The binder covered a mostly helical surface on a DUF302 domain-containing protein from Sulfobacillus benefaciens, where small and aliphatic side chains lay among charged and polar ones. Every structure and outcome described here came from computational prediction, not from measurement.

Target sequence: MRGRGCKGMDKPFVVYEVPANPDIAVDQLTSVITSRKLVQYLVVNHRRDMTDNGVVDPPWAYTVIFGNPGAGAKFMATSPRVVSDLPVRIGIHGDAHRSVLVYHRMEHLLGLHDERLLVAGKAVDQLVEDLCQTVGGQVLEDELQ

Starting binder, 63 residues: MSKRKRELAEEIERLREMIPEGKEDYKMLKSYGASEDALEEFLEFIEDIKKKLKKKEKELEEE

Modelled complex:
């Protein structure tokens, strides 16, 4: 699916599909993150945590939280309140055959806090898109609307 | 019209600032090993900013 100009500015979320179950997808994603010298802060295993708390048939899902402390410091120096929306988070959910990766478009989210962060937000989005594509992700058409 | 001219001038100033910031963000992307496609897409984004700046500068001259 081809992109058009600045259409990403109108969509708050970016969604990818990966032809692997979430356990595989999270391993692939975290491996790429660390190979790029990004900091992995936390991986939330929702199915494990929900199972441990008695939930029957919990969703197969993860939240991966990662970033770069130096970039984060620069963004927060510009607008301290962006701390509520950093670090970057990628959600993963799916089934035995495929996963969906989803994240908040950072150009949009950081730009809502302070327009001086639009360019930095776009740069973060290019990095995250590259990570998603590296693990075999294909962008889903519905995120383009 | 005075309000429009002031708003246009402010937008132009913000666009002018985005270009050198984009050069710094490009270096960051490259340092994290971004693919050539990701780098090229980011450069296209910066080029779109430059085009928008030129368009807004023309609009201001016509005001």
């Amino acid at each position: 699916m081809r992109g058009r100009g600045c259409k990403g500015m109108d969509k708050p979320f970016v969604v990818y599909e990966v032809p692997a179950n979430p356990d595989i997808a999270v391993d692939q994603l975290t491996s790429v993150i660390t190979s790029r010298k990004l900091v992995q802060y936390l991986v939330v295993n929702h199915r494990r945590d929900m199972t441990d708390n008695g939930v029957v048939d919990p969703p197969w899902a993860y939240t991966v939280i990662f970033g770069n402390p130096g970039a984060g410091a620069k963004f927060m120096a510009t607008s301290p309140r962006v701390v509520s929306d950093l670090p970057v988070r990628i959600g993963i959910h799916g089934d035995a055959h495929r996963s969906v990766l989803v994240y908040h478009r950072m150009e949009h989210l950081l730009g809502l806090h302070d327009e001086r962060l639009l360019v930095a937000g776009k740069a973060v989005d290019q990095l995250v898109e590259d990570l998603c594509q590296t693990v075999g992700g294909q962008v889903l058409e519905d995120e383009l609307q | 019209m005075s309000k429009r001219k002031r708003e246009l001038a402010e937008e132009i100033e913000r666009l002018r600032e985005m270009i050198p910031e984009g050069k710094e963000d490009y270096k960051m992307l490259k340092s994290y090993g971004a693919s050539e496609d990701a780098l090229e897409e980011f450069l296209e984004f910066i080029e779109d900013i430059k085009k928008k700046l030129k368009k807004k500068e023309k609009e201001l001259e016509e005001e």

The binder presented two helices joined by a loop. From its first helix, M18, D25 and L29 lay along target V119, A120, A123, Q126 and L127, while Y32 reached target L38 and N68. Loop residue S35 hydrogen-bonded to target D130, and F42 and F45 of the second helix rested on target V119 and K122. This design served as the current lead at the outset.

The first variant changed M to L at position 28 and F to W at position 42. The predicted effect was strongly negative. No reliable complex emerged. M28 had only grazed the target, whereas F42 had fitted against target V119, K122, A123 and Q126, where an indole may have been too bulky.

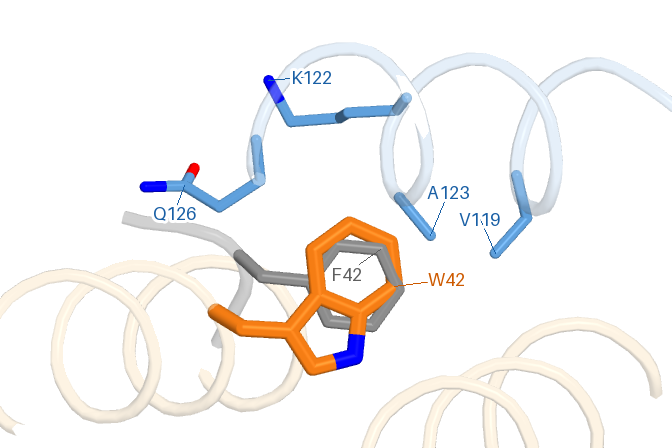
F to W at position 42 beside target V119, K122, A123 and Q126, with the old side chain gray, the new one orange and target residues blue. In every panel, a dashed line is a polar contact in that particular model; only those that persist from model to model count as bonds in the text.

Mutating D to A at position 25 and L to Y at position 29 also had a strongly negative predicted effect. The binder could not be placed with confidence. Alanine could not reproduce the hydrogen bond from D25 to the backbone of target A120, and tyrosine may have crowded target A123 and L127.

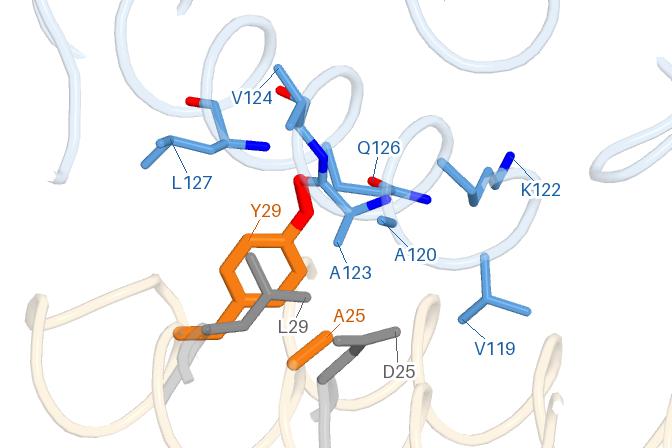
L to Y at position 29 and D to A at position 25, with target V119, A120, A123, Q126 and L127.

For M to R at position 18 with E to M at position 21, the predicted effect was negative. The binding mode became uncertain. M18 had lain against target V119, so arginine plausibly brought charge to a greasy contact.

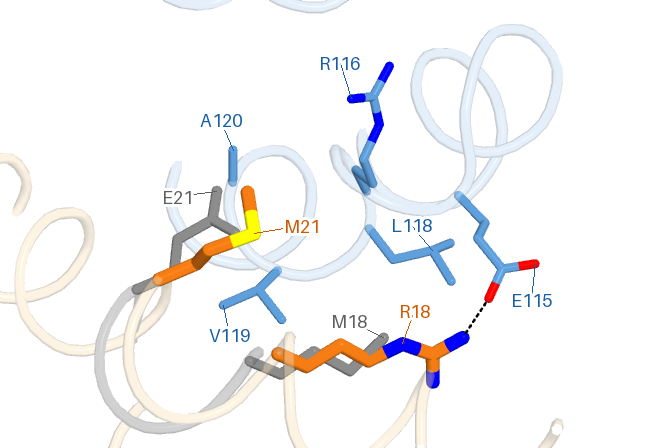
M to R at position 18 and E to M at position 21, near target R116, L118 and V119.

A large negative effect was predicted for L to F at position 29, A to G at position 38 and F to Y at position 42. No dependable arrangement was found. A ring at 29 may have fitted poorly over target A123, while glycine removed the methyl group touching target D130 and could have loosened the second helix.

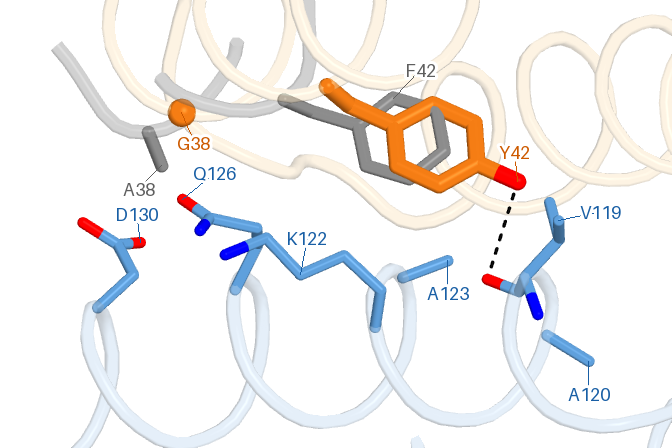
F to Y at position 42 and A to G at position 38, with target V119, K122, Q126 and D130.

The next variant carried L to Q at position 29 and E to G at position 41, and its predicted effect was sharply negative. Its placement was unresolved. Glutamine put a polar amide where leucine had covered target A123 and L127, and glycine gave up the contact of E41 with target Q126.

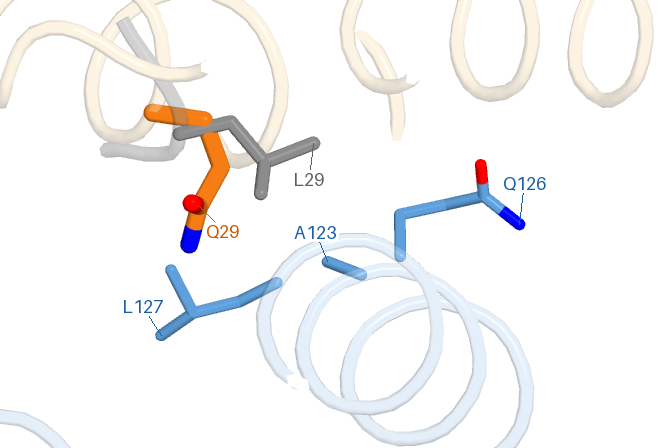
L to Q at position 29, overlaid on the earlier design's pose beside target A123, Q126 and L127.

With D to L at position 25 and F to Y at position 42, the predicted effect was positive. L25 lost the aspartate's hydrogen bond but kept its packing on target V119, A120 and A123 and extended it to F75, probably a better match for this nonpolar patch. Y42 added a hydrogen bond to the backbone of target V119. Elsewhere, binder E17 formed a salt bridge with target R116. This variant became the current lead, suggesting that tyrosine had not by itself caused the earlier setback.

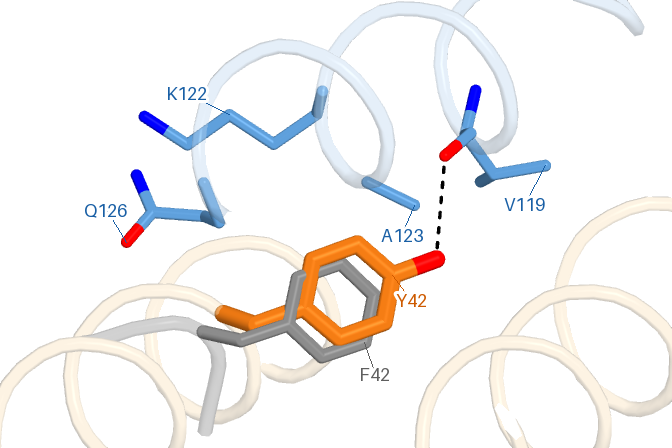
F to Y at position 42, with target V119, K122, A123 and Q126.

Combining E to Y at position 21, G to L at position 22 and S to R at position 35 gave a strongly negative predicted effect. The model settled on no convincing complex. The mutations removed the salt bridge from E21 to target K74, added bulk near target V119 and replaced the serine bonded to target D130; any could have mattered.

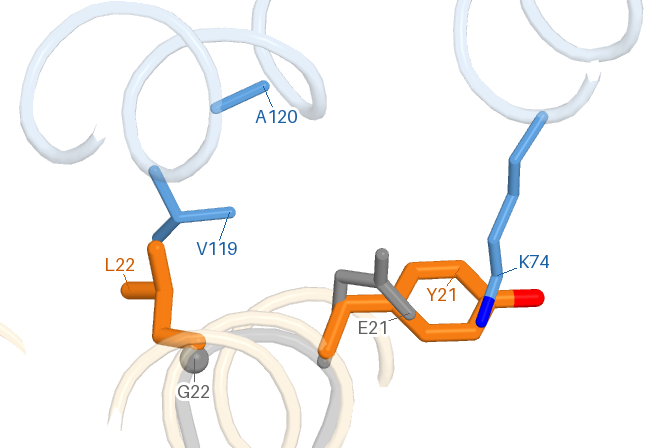
E to Y at position 21 and G to L at position 22, overlaid on the earlier design's pose near target K74, V119 and A120.

Changing E to K at position 11, L to I at position 29 and E to N at position 41 had a positive predicted effect. K11 turned a likely repulsion from target E115 into a salt bridge. N41 gave up a salt bridge with target K122, but hydrogen-bonded to Q126 and no longer placed a negative charge near E129. I29 touched only target A123, so improved charge matching seemed the likelier explanation. All three mutations entered the current lead.

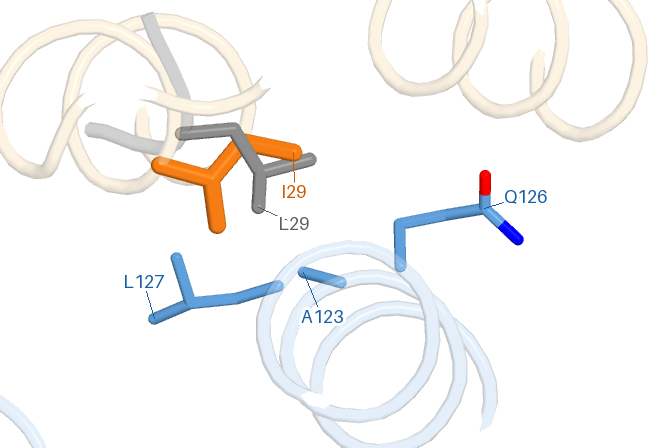
L to I at position 29, with target A123, Q126 and L127.

For Y to L at position 32, A to K at position 38 and I to V at position 46, the predicted effect was neutral. L32 retained packing on target L38 and L127 but lost the hydrogen bond to N68. Binder K38 reached target E129 and D130 and hydrogen-bonded to Q133, while Y42 lost its backbone hydrogen bond. Gains and losses may have cancelled, and the current lead stood.

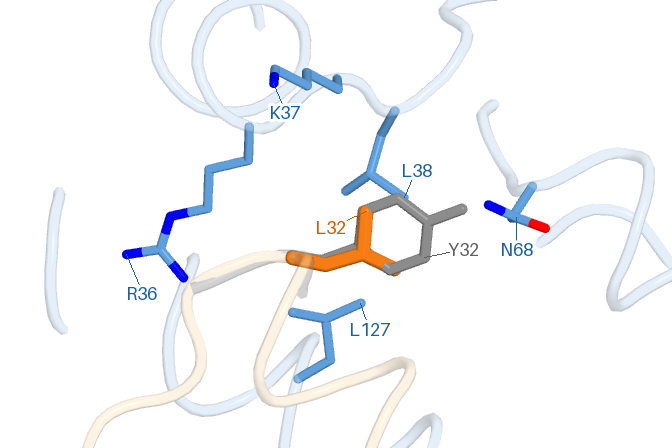
Y to L at position 32, with target L38, N68 and L127.

The predicted effect of A to K at position 34, F to Y at position 45 and I to L at position 46 was strongly negative. No trustworthy placement resulted. A34 and I46 had been marginal contacts, but F45 had nestled among target E107, L118, V119 and K122, where a hydroxyl may have been hard to accommodate.

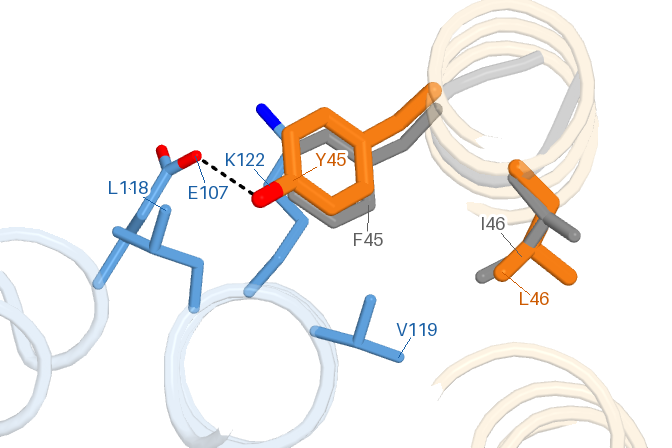
F to Y at position 45 and I to L at position 46, with target E107, L118, V119 and K122.

Another variant introduced I to A at position 29, A to P at position 38 and Y to W at position 42, with a large negative predicted effect. The complex was poorly defined. Alanine offered target A123 less surface, proline could have distorted the second helix, and tryptophan lacked the hydroxyl of Y42.

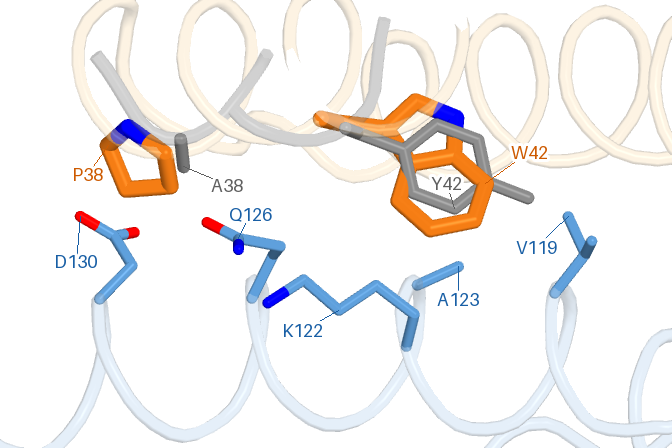
Y to W at position 42 and A to P at position 38, with target V119, K122, Q126 and D130.

Mutating L to A at position 25, S to P at position 35 and F to W at position 45 produced a strongly negative predicted effect. A25 touched only target A120, abandoning F75, V119 and A123. P35 could not keep the hydrogen bonds to target D130, and W45 lost contact with target E107. The salt bridge from binder K11 also disappeared, and new backbone hydrogen bonds elsewhere apparently did not compensate.

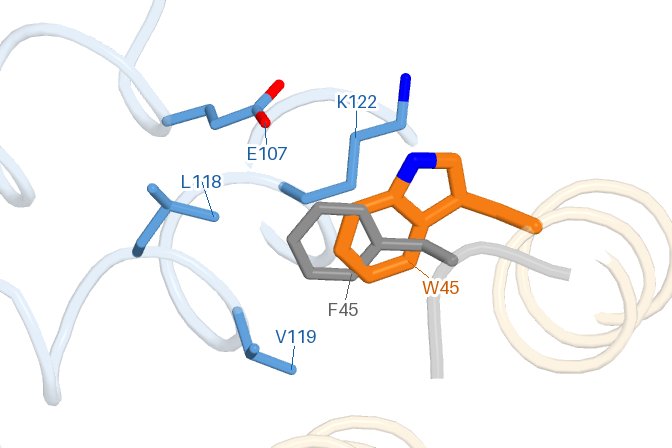
F to W at position 45, with target E107, L118, V119 and K122.

When R to K at position 14 was joined by E to M at position 21 and Y to M at position 32, the predicted effect was positive. K14 packed on target E115 and R116 without the former salt bridge. M21 stayed on target V119 but lost the salt bridge to K74, and M32 lay on target N68 and L127 without a hydrogen bond. Binder I46 now packed against target V119. Flexible nonpolar side chains may have fitted better, though the contacts did not clearly explain the gain. This variant became the current lead.

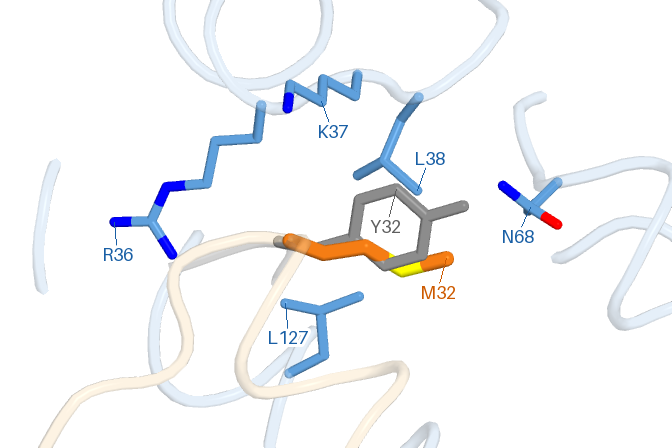
Y to M at position 32, with target L38, N68 and L127.

A strongly negative effect was predicted for E to D at position 17, D to P at position 37 and I to K at position 46. The shorter D17 still touched target R116 but formed no salt bridge, and neither P37 nor K46 held a steady contact. Binder M21 and K46 were both off target V119, and Y42 lost its hydrogen bond to that residue, suggesting a disturbed fit at the center.

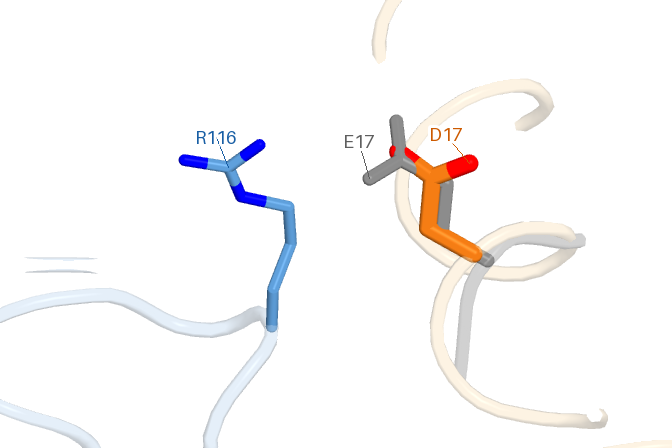
E to D at position 17, beside target R116.

Together, K to Q at position 11, E to R at position 24 and D to S at position 37 had essentially no predicted effect. Q11 lost the salt bridge to target E115, while R24 and S37 made little or no contact. That peripheral bridge thus appeared dispensable here. The current lead was retained.

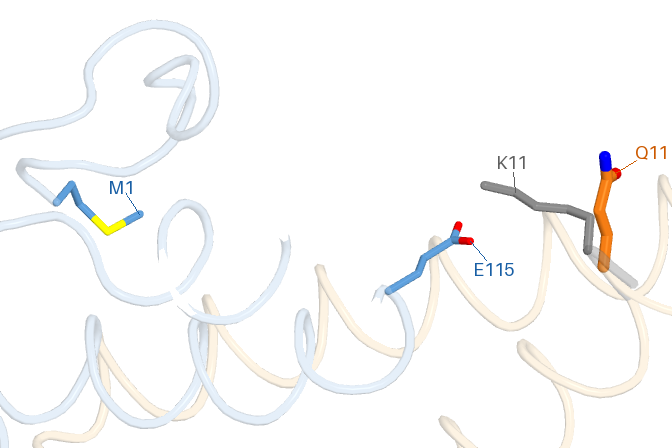
K to Q at position 11, with target M1 and E115.

For I to S at position 29 with A to L at position 38, the predicted effect was heavily negative. The binder found no clear seat. Serine was probably too small and polar to cover target A123, and leucine may have sat awkwardly against target Q126.

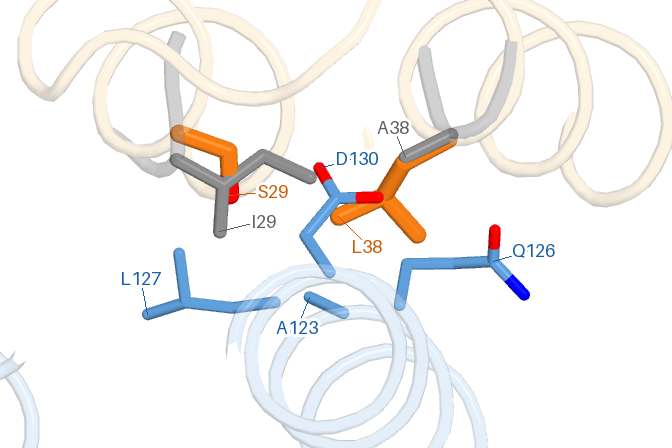
A to L at position 38 and I to S at position 29, overlaid on the earlier design's pose with target A123, Q126, L127 and D130.

Changing M to E at position 32, S to H at position 35 and F to Q at position 45 gave a strongly negative predicted effect. Again the docking was uncertain. Charged or polar groups replaced the nonpolar side chains on target L127 and V119, and the serine partner of target D130 was gone.

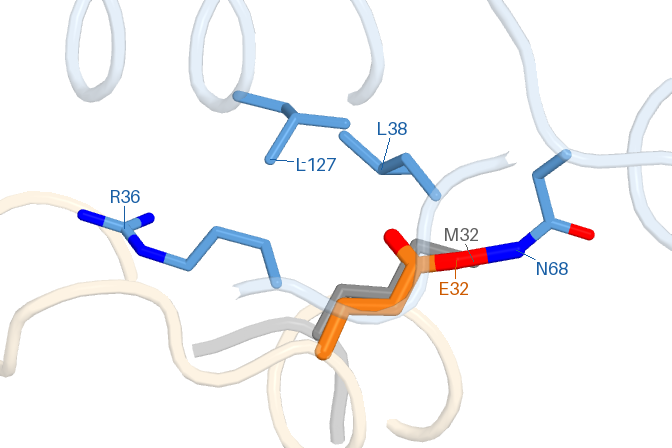
M to E at position 32, with target R36, L38, N68 and L127.

The best design was the variant that introduced K14, M21 and M32, and it also carried K11, L25, I29, N41 and Y42. Its interface was modelled with confidence, and its predicted binding was far better than at the start.

Final binder: MSKRKRELAEKIEKLREMIPMGKELYKMIKSMGASEDALENYLEFIEDIKKKLKKKEKELEEE

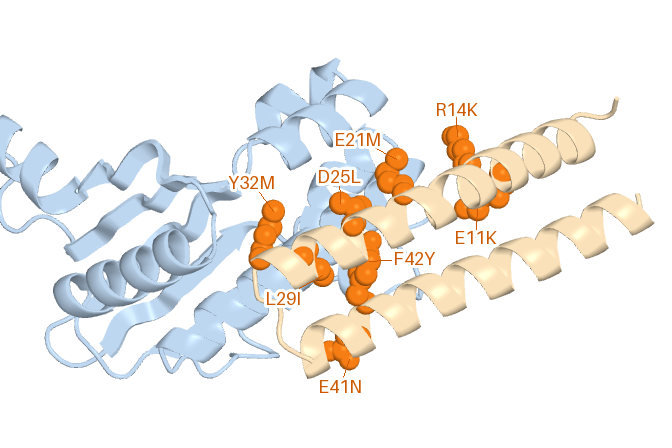
The whole final complex, with the target pale blue, the binder pale orange and side chains that differ from the start as orange spheres.

Because mutations always came in groups, individual preferences remained inferences. The predictions favored a nonpolar core over target F75, V119, A120 and A123, built from binder M18, M21, L25, leucine or isoleucine at 29, F45 and I46. They favored tyrosine at binder position 42, bonded to the backbone of target V119, and an uncharged side chain such as methionine at 32, against target L127. At the rim, they favored binder S35 for target D130, E17 for target R116 and N41 for target Q126, with K11 optional. They disfavored variants with alanine at 25, aromatic, small or polar residues at 29, tryptophan at 42, replacements of S35 or F45, charge introduced into the core, or glycine or proline newly placed in the second helix.